# Designing a minibinder against RING finger protein nhl-1-like

The target is the RING finger protein nhl-1-like from Rhabditida, possibly a single domain of it.

Target sequence: MLTRMTRQLVYVSDSSNHRISVFDPHGVHLFSFGEEGFHGGQFKFPRGIAIDSQENIIIADSGNNRIQIFDAQGQFVSSFGTWGGGAGQLKGVEDVCVTVDGSIVVTDRENHRIQIF

Starting binder sequence: MPREPDRFYVYVNGLVQFSFREVEAAADDDSDSDADADDDDAVVRRRRRRVGDVEIEVRAGRNAEGRRYIILIQRDDGGRVFYPRRFLLPPRRR

Co-folded model of the target and the binder:
């Protein structure tokens, strides 16, 4: 119920523009972050988005084969993952979600598996 | 160079994630659309998901100036619609 009437934010991963845009539930643009690149805070074709219980913004940075974590204001916090097929490595991450206990679940597309971090 | 279709993913906080690609002259779906659009706007694509007792529909398009937008529509089991909202995306980077 609260999700239909509250301060829900809407997050858009603008993949081909390597940018995340954040709006209030009424369509007002609040801020955007990101640009093409491989340093922290930069993306290559960002895909899935998840928000954790502390309102961190978790992004599947598909072209960089990693997950990046930003605070609620869009400031880079940390990242994990590198290209590969081994445990903890990723190939073409597509989607991400957060479990109730705070684990990050990732679809590791080109490895044809799901990983939990 | 011809403009490539944009791809974007939409997340509504705590409810649902959509992904869709912008597609020129997208075919109509078999579902009704209650969202209003400007006369000069083009609706490119729409997607629906149901999350619990809430149905969420996302439509994408461009306005007359070529600016990309999405429309988010939410319905509950009682048929009540949250007011459709248009989210005007920032311009493409040069």
């Amino acid at each position: 119920m609260l999700t239909r009437m509250t301060r829900q934010l809407v997050y858009v991963s603008d993949s081909s523009n390597h940018r995340i845009s954040v709006f209030d539930p009424h369509g007002v643009h609040l801020f955007s972050f990101g640009e093409e690149g491989f340093h922290g805070g930069q993306f290559k074709f960002p895909r899935g988005i998840a928000i954790d219980s502390q309102e961190n913004i978790i992004i599947a940075d598909s072209g960089n084969n990693r997950i990046q974590i930003f605070d609620a204001q869009g400031q880079f916090v940390s990242s994990f993952g590198t290209w590969g097929g081994g445990a903890g490595q990723l190939k073409g991450v597509e989607d991400v979600c957060v479990t109730v206990d705070g684990s990050i679940v990732v679809t590791d597309r080109e490895n044809h598996r799901i990983q939990i971090f | 160079m011809p403009r490539e279709p944009d791809r974007f993913y939409v997340y509504v906080n705590g409810l649902v994630q959509f992904s869709f690609r912008e597609v020129e002259a997208a075919a109509d779906d078999d579902s009704d659309s209650d969202a209003d659009a400007d006369d000069d706007d083009a609706v490119v694509r729409r997607r629906r998901r149901r999350v619990g007792d809430v149905e969420i529909e996302v439509r994408a398009g461009r306005n007359a100036e070529g600016r990309r937008y999405i429309i988010l529509i939410q319905r509950d089991d009682g048929g009540r619609v949250f007011y459709p909202r248009r989210f005007l995306l920032p311009p493409r980077r040069r």

All structures and binding effects described here are computed, so however plausible they seem, none has been measured.

## 1. L15Y

L15Y ranks about level with the reference, meaning the best design so far, here the starting binder. The leucine, on the binder's second strand, only grazes target Q8, whereas tyrosine rests against it. The fuller contact brings no clear benefit, and leucine stays.

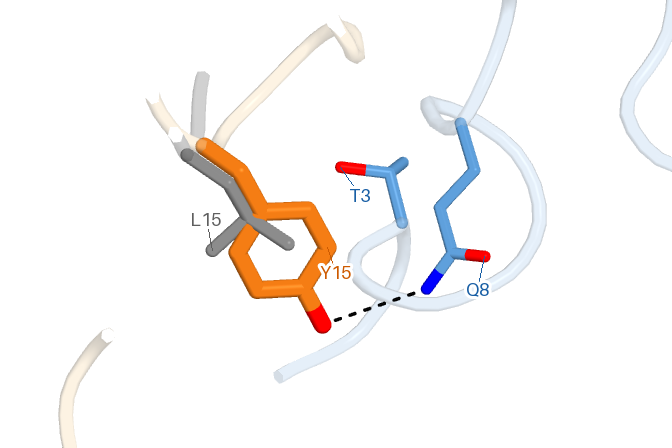
L15Y near target T3 and Q8, with the old side chain in gray, the new one in orange and target residues in blue. These views use one predicted model apiece and draw its polar contacts as dashes; the text goes by what most predictions agree on, which may be fewer bonds.

## 2. Q17W

With Q17W, predicted affinity is essentially unchanged. On the same strand, the glutamine's hydrogen bond to target D95 gives way to tryptophan packing against that residue, while binder F8 loses contact with target V12. The changes may roughly cancel, and the edit is not kept.

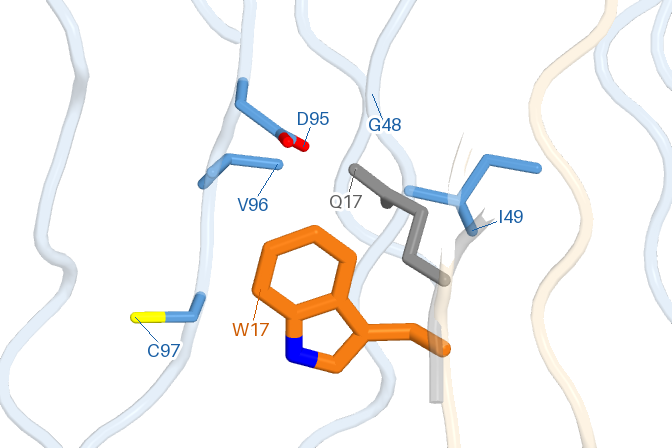
Q17W with target G48, I49, D95, V96 and C97.

## 3. V12A and L15K

Together, V12A and L15K make no appreciable difference to the ranking. Binder position 12, on the first strand, skims the target around L9 with either side chain, and K15 gives up the leucine's faint contact with target Q8. Binder N13 loses its backbone pairing with target L9, while binder G14 gains a backbone hydrogen bond to Q8. This edge seems tolerant, and the reference stands.

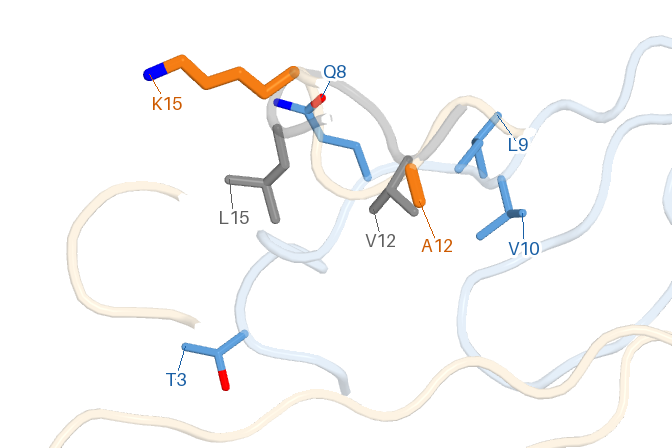
V12A and L15K with target T3, Q8, L9 and V10.

## 4. R92A

R92A gives a predicted gain and becomes the reference. The arginine, in the binder's C-terminal tail, lies against target N17 and hydrogen-bonds to it; alanine only brushes N17 and R19. Binder R93 now settles against target R19, and binder R85 leaves target H26. The arginine's contacts are evidently dispensable, though these changes do not clearly explain the gain.

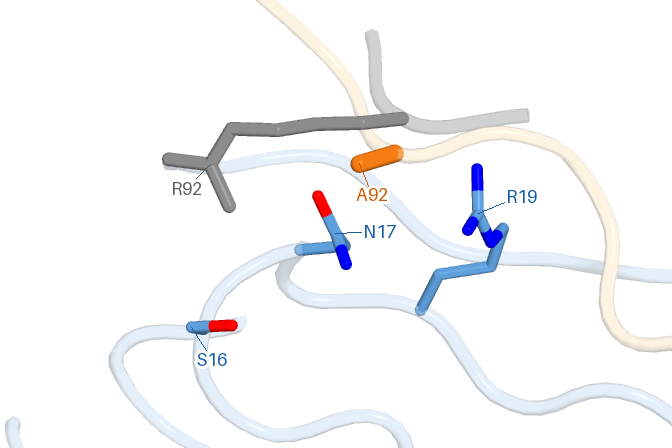
R92A with target S16, N17 and R19.

## 5. F87Q and L89F

The pair F87Q and L89F is predicted to destabilize the complex severely, and is discarded. In the reference, these tail residues cover a largely hydrophobic patch: F87 lies on target V10, F23, P25 and G27, and L89 on target V12 and F23. The mutant cannot be placed reliably on the target. Glutamine may be too polar for the patch, or phenylalanine too bulky at 89, but the effects cannot be separated.

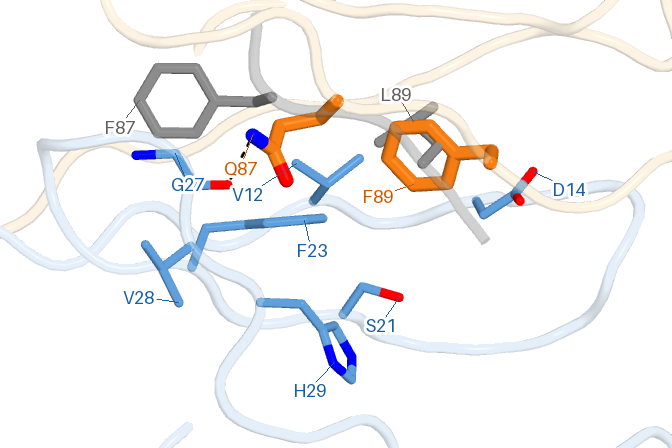
F87Q and L89F with target V12, D14, S21, F23, G27, V28 and H29.

## 6. P90T

P90T ranks far lower and is dropped. The binder's proline sits against target R19, S21 and H29, with its backbone hydrogen-bonded to R19. With threonine, no dependable binding arrangement emerges. The proline ring probably both fills this spot and holds the tail in a shape that fits the target.

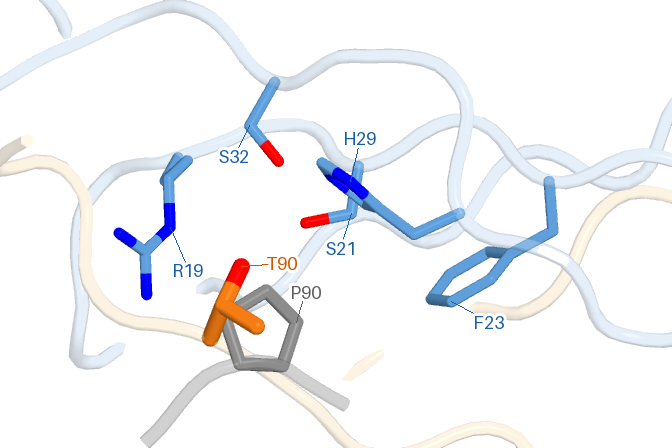
P90T with target R19, S21, F23, H29 and S32.

## 7. F87Y and A92W

The modelled interface deteriorates with F87Y and A92W, so neither is kept. Y87 retains the contacts with target V10, F23 and G27 and hydrogen-bonds to the backbone of P25. W92 spreads over target S16 and N17, and binder R21 gains a salt bridge with target E94. These added contacts do not account for the loss, and either edit could be responsible.

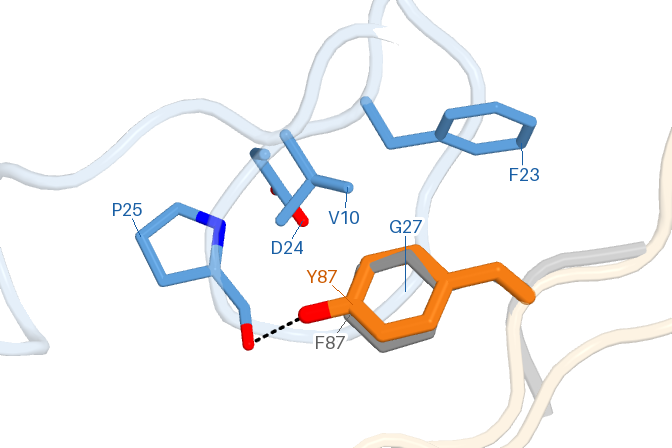
F87Y with target V10, F23, D24, P25 and G27.

## 8. L72A

Predicted affinity is lower for L72A, and leucine stays. This residue, on the binder's fifth strand, makes only glancing contact with target V10, and alanine makes none that persists. Elsewhere, binder P90 loses target S21 while binder R85 regains target H26. With so little direct contact at stake, the leucine may matter by supporting the binder's own packing.

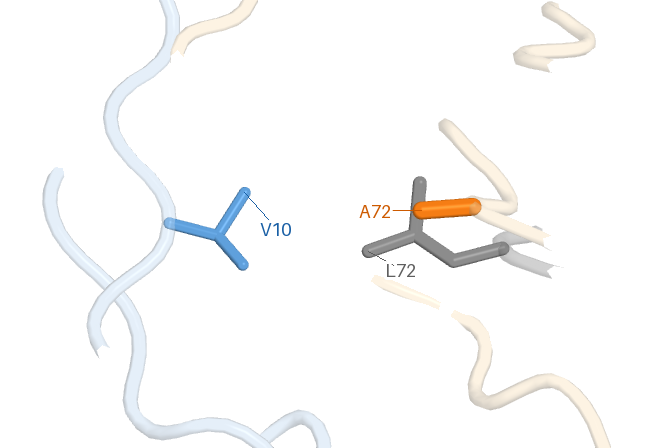
L72A with target V10.

## 9. R86P

R86P is predicted to stabilize the complex and joins R92A in the reference. Arginine and proline alike scarcely reach target G27, so the differences lie elsewhere. Binder Y9 gains a hydrogen bond to target R47, binder F82 meets target H26, and binder R93 bonds to the backbone of target N17. Proline restricts the backbone and may help set up the loop leading into F87.

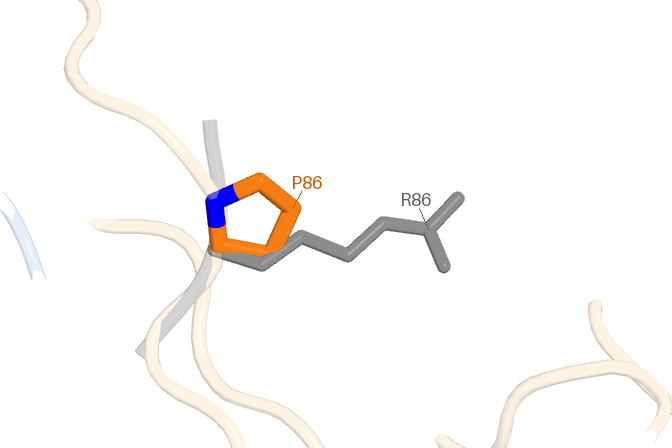
R86P, with no target residue close enough to be drawn.

## 10. F8M and L72F

Combining F8M with L72F produces a predicted loss, and both are set aside. M8, on the binder's first strand, still contacts target V12, and F72 rests on target V10, as the leucine does in the current reference. Binder F87 gains target H26, but binder Y9, N13 and Q74 lose contacts with target R47, Y11 and M5, respectively. The new shapes may shift the fit, though neither can be singled out.

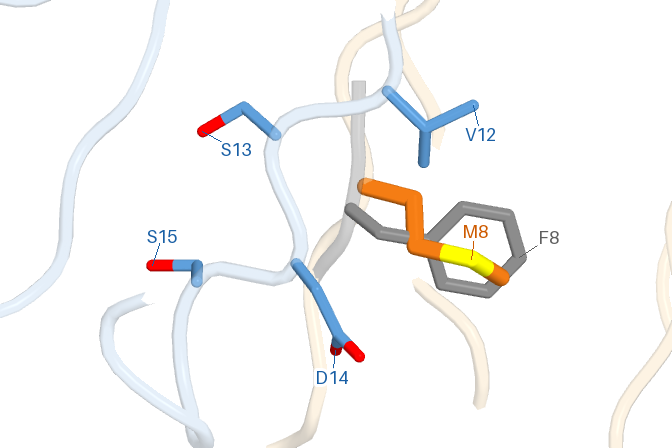
F8M with target V12, S13, D14 and S15.

## 11. F8V

F8V ranks lower and is not retained. Phenylalanine lies against target V12, whereas the shorter valine only skims V12, S13 and D14. Binder R7 gains a salt bridge with target E94, but binder Y9, Q74 and F82 lose contacts with target R47, M5 and T6, respectively. Hydrophobicity alone seems insufficient here; the ring's reach and shape probably matter.

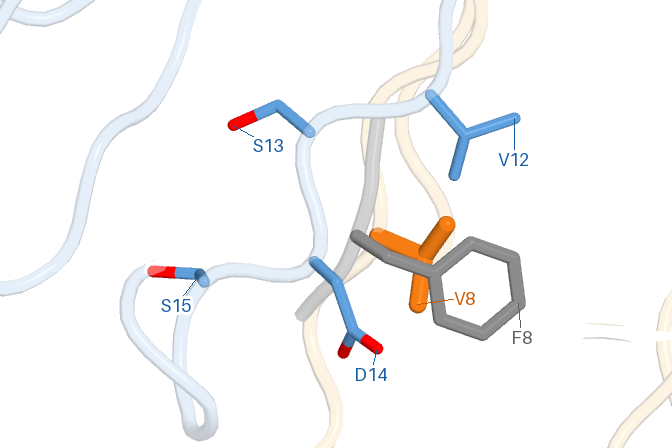
F8V with target V12, S13, D14 and S15.

## 12. P5R and L88E

For P5R with L88E, predicted affinity falls, and the reference holds. P5, in the binder's N-terminal loop, touches target F45, while arginine finds no lasting partner. Position 88 stays at the fringe of target F23 but now carries a charge. Binder Y9 trades its hydrogen bond to target R47 for contact with G48, and binder P90 loses target S21. The cost cannot be assigned to one edit.

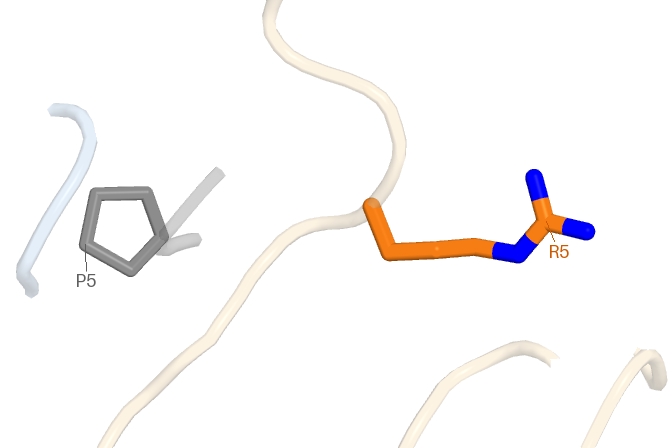
P5R, with the old binder laid onto the new pose and no target residue close enough to be drawn.

## 13. Y9N and N13P

The modelled interface improves with Y9N and N13P, and both enter the reference. On the binder's first strand, N9 keeps the backbone pairing with target S13. It exchanges the tyrosine's packing against S13 and R47, and its hydrogen bonds to R47 and E94, for a bond to the R47 backbone. In the following loop, P13 still contacts target Y11 and I51 but gives up the asparagine's bonds to Q8 and L9.

Binder R7 now lies along target R47 and forms a salt bridge with E94, and binder E4 reaches target F45. The smaller residue at 9 may make room for R7, and proline may steady the turn, but the credit belongs to the pair.

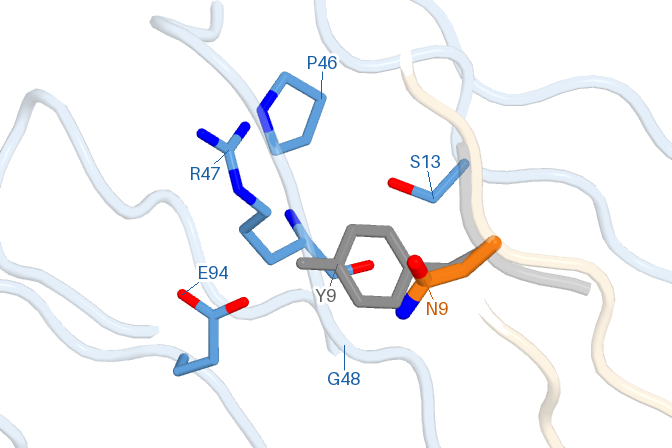
Y9N with target S13, P46, R47, G48 and E94.

## 14. F8V

On this new background, F8V again gives a predicted loss and is rejected. Valine once more reduces the firm contact with target V12 to a graze. Binder P5, P90 and R93 also lose interactions with target S16, S21 and N17, respectively. The repeat strengthens the case for phenylalanine at 8.

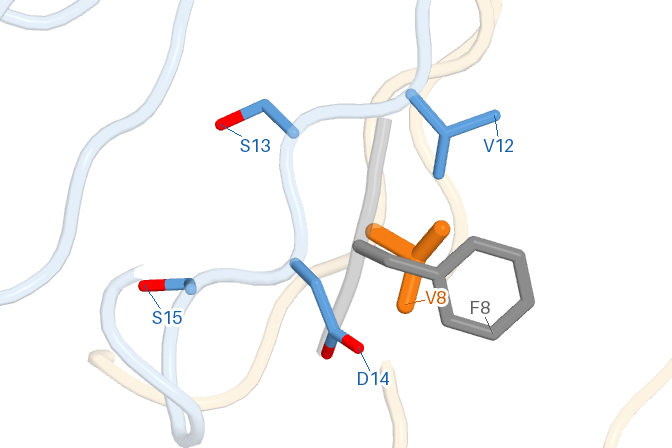
F8V with target V12, S13, D14 and S15.

## 15. Y11E and D53Q

Predicted affinity drops sharply with Y11E and D53Q, and neither is kept. Binder Y11, on the first strand, lies across target Y11, I49, A50 and I51. Glutamate preserves the backbone pairing with target Y11 but packs only against I49. In a binder loop, Q53 loses the aspartate's salt bridge with target R4, and binder F8 also slips off target V12. Putting a charge on a hydrophobic surface is a likely cost, although the lost salt bridge may contribute.

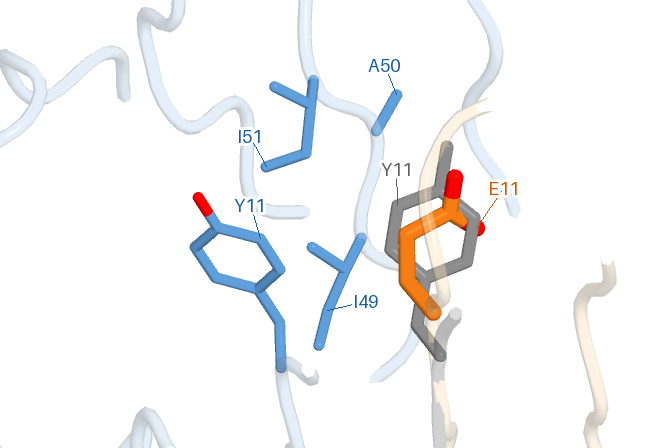
Y11E with target Y11, I49, A50 and I51.

## 16. P5R and S19D

P5R with S19D leaves the ranking much the same, so the reference is unchanged. R5 loses the proline's backbone hydrogen bond to target S16, but binder R7 picks up a backbone pairing with that residue, which may compensate. On the second strand, S19 has no stable partner, and aspartate puts a negative charge near target E94 without an evident net penalty.

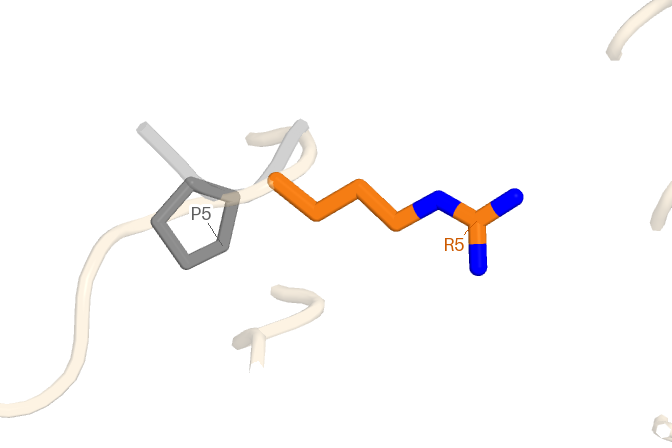
P5R, with no target residue close enough to be drawn.

## 17. R21P

R21P brings neither a predicted gain nor a loss, and is not adopted. Neither side chain at this second-strand position engages the target consistently. Binder P5 and R93 lose hydrogen bonds to target S16 and the N17 backbone, while R93 gains contact with target R19. Proline often disrupts strands, but seems tolerated here.

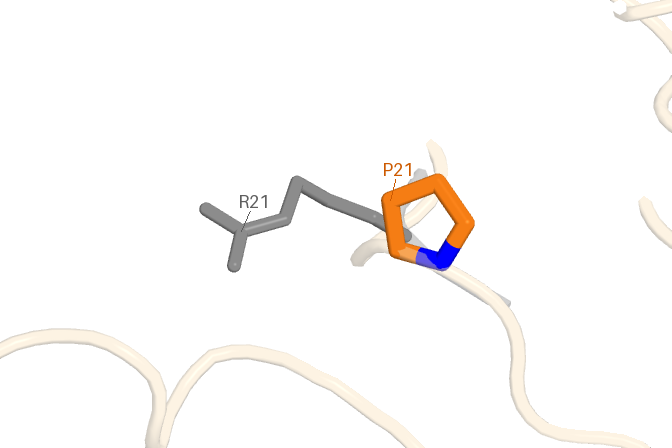
R21P, with no target residue close enough to be drawn.

## 18. P5R and A92R

The mutant carrying P5R and A92R ranks alongside the reference and does not replace it. R5 loses the bond to target S16. R92 returns to target N17, while binder R93 loses its hydrogen bonds to the backbones of N17 and G34. The tail may simply swap one set of contacts for another, and alanine's earlier advantage may depend on the surrounding sequence.

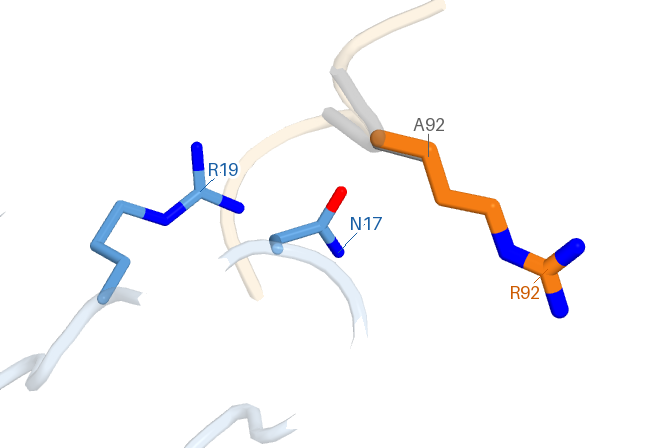
A92R with target N17 and R19.

## What this target wants from a binder

The best design carries R92A, R86P, Y9N and N13P, and ranks far higher than the start, with a confidently predicted interface.

Final binder sequence: MPREPDRFNVYVPGLVQFSFREVEAAADDDSDSDADADDDDAVVRRRRRRVGDVEIEVRAGRNAEGRRYIILIQRDDGGRVFYPRPFLLPPARR

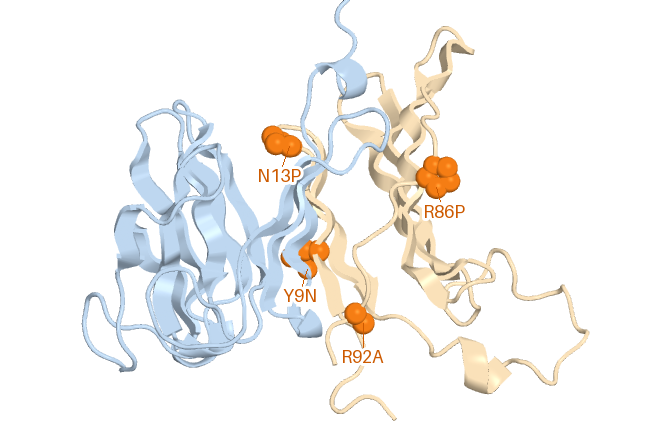
The final complex, with the target in pale blue, the binder in pale orange and side chains that differ from the start as orange spheres.

The predictions favor a first binder strand that pairs backbone to backbone with target Y11, S13 and S15. Along it, they favor phenylalanine at 8 against target V12 and an aromatic at 11 over target Y11, I49, A50 and I51. Asparagine at 9 and proline at 13 are favored as a pair, with binder R7 reaching target E94.

In the tail, the modelled interface rests on nonpolar F87 and L89 around target F23, and on proline at 90 beside target R19. Proline at 86 helps, and position 92 needs no large side chain. Leucine at 72, next to target V10, and the salt bridge from binder D53 to target R4 are best preserved. Binder positions 12, 15, 17, 19 and 21 appear more forgiving.

The predictions argue against shrinking F8 or L72, or replacing P90 with threonine. Polar or charged residues at 11 and 87 also look risky, though each was tested only alongside another edit. Extra contacts alone are a poor guide, since bulkier side chains at 15, 17 and 92 add packing without a predicted gain.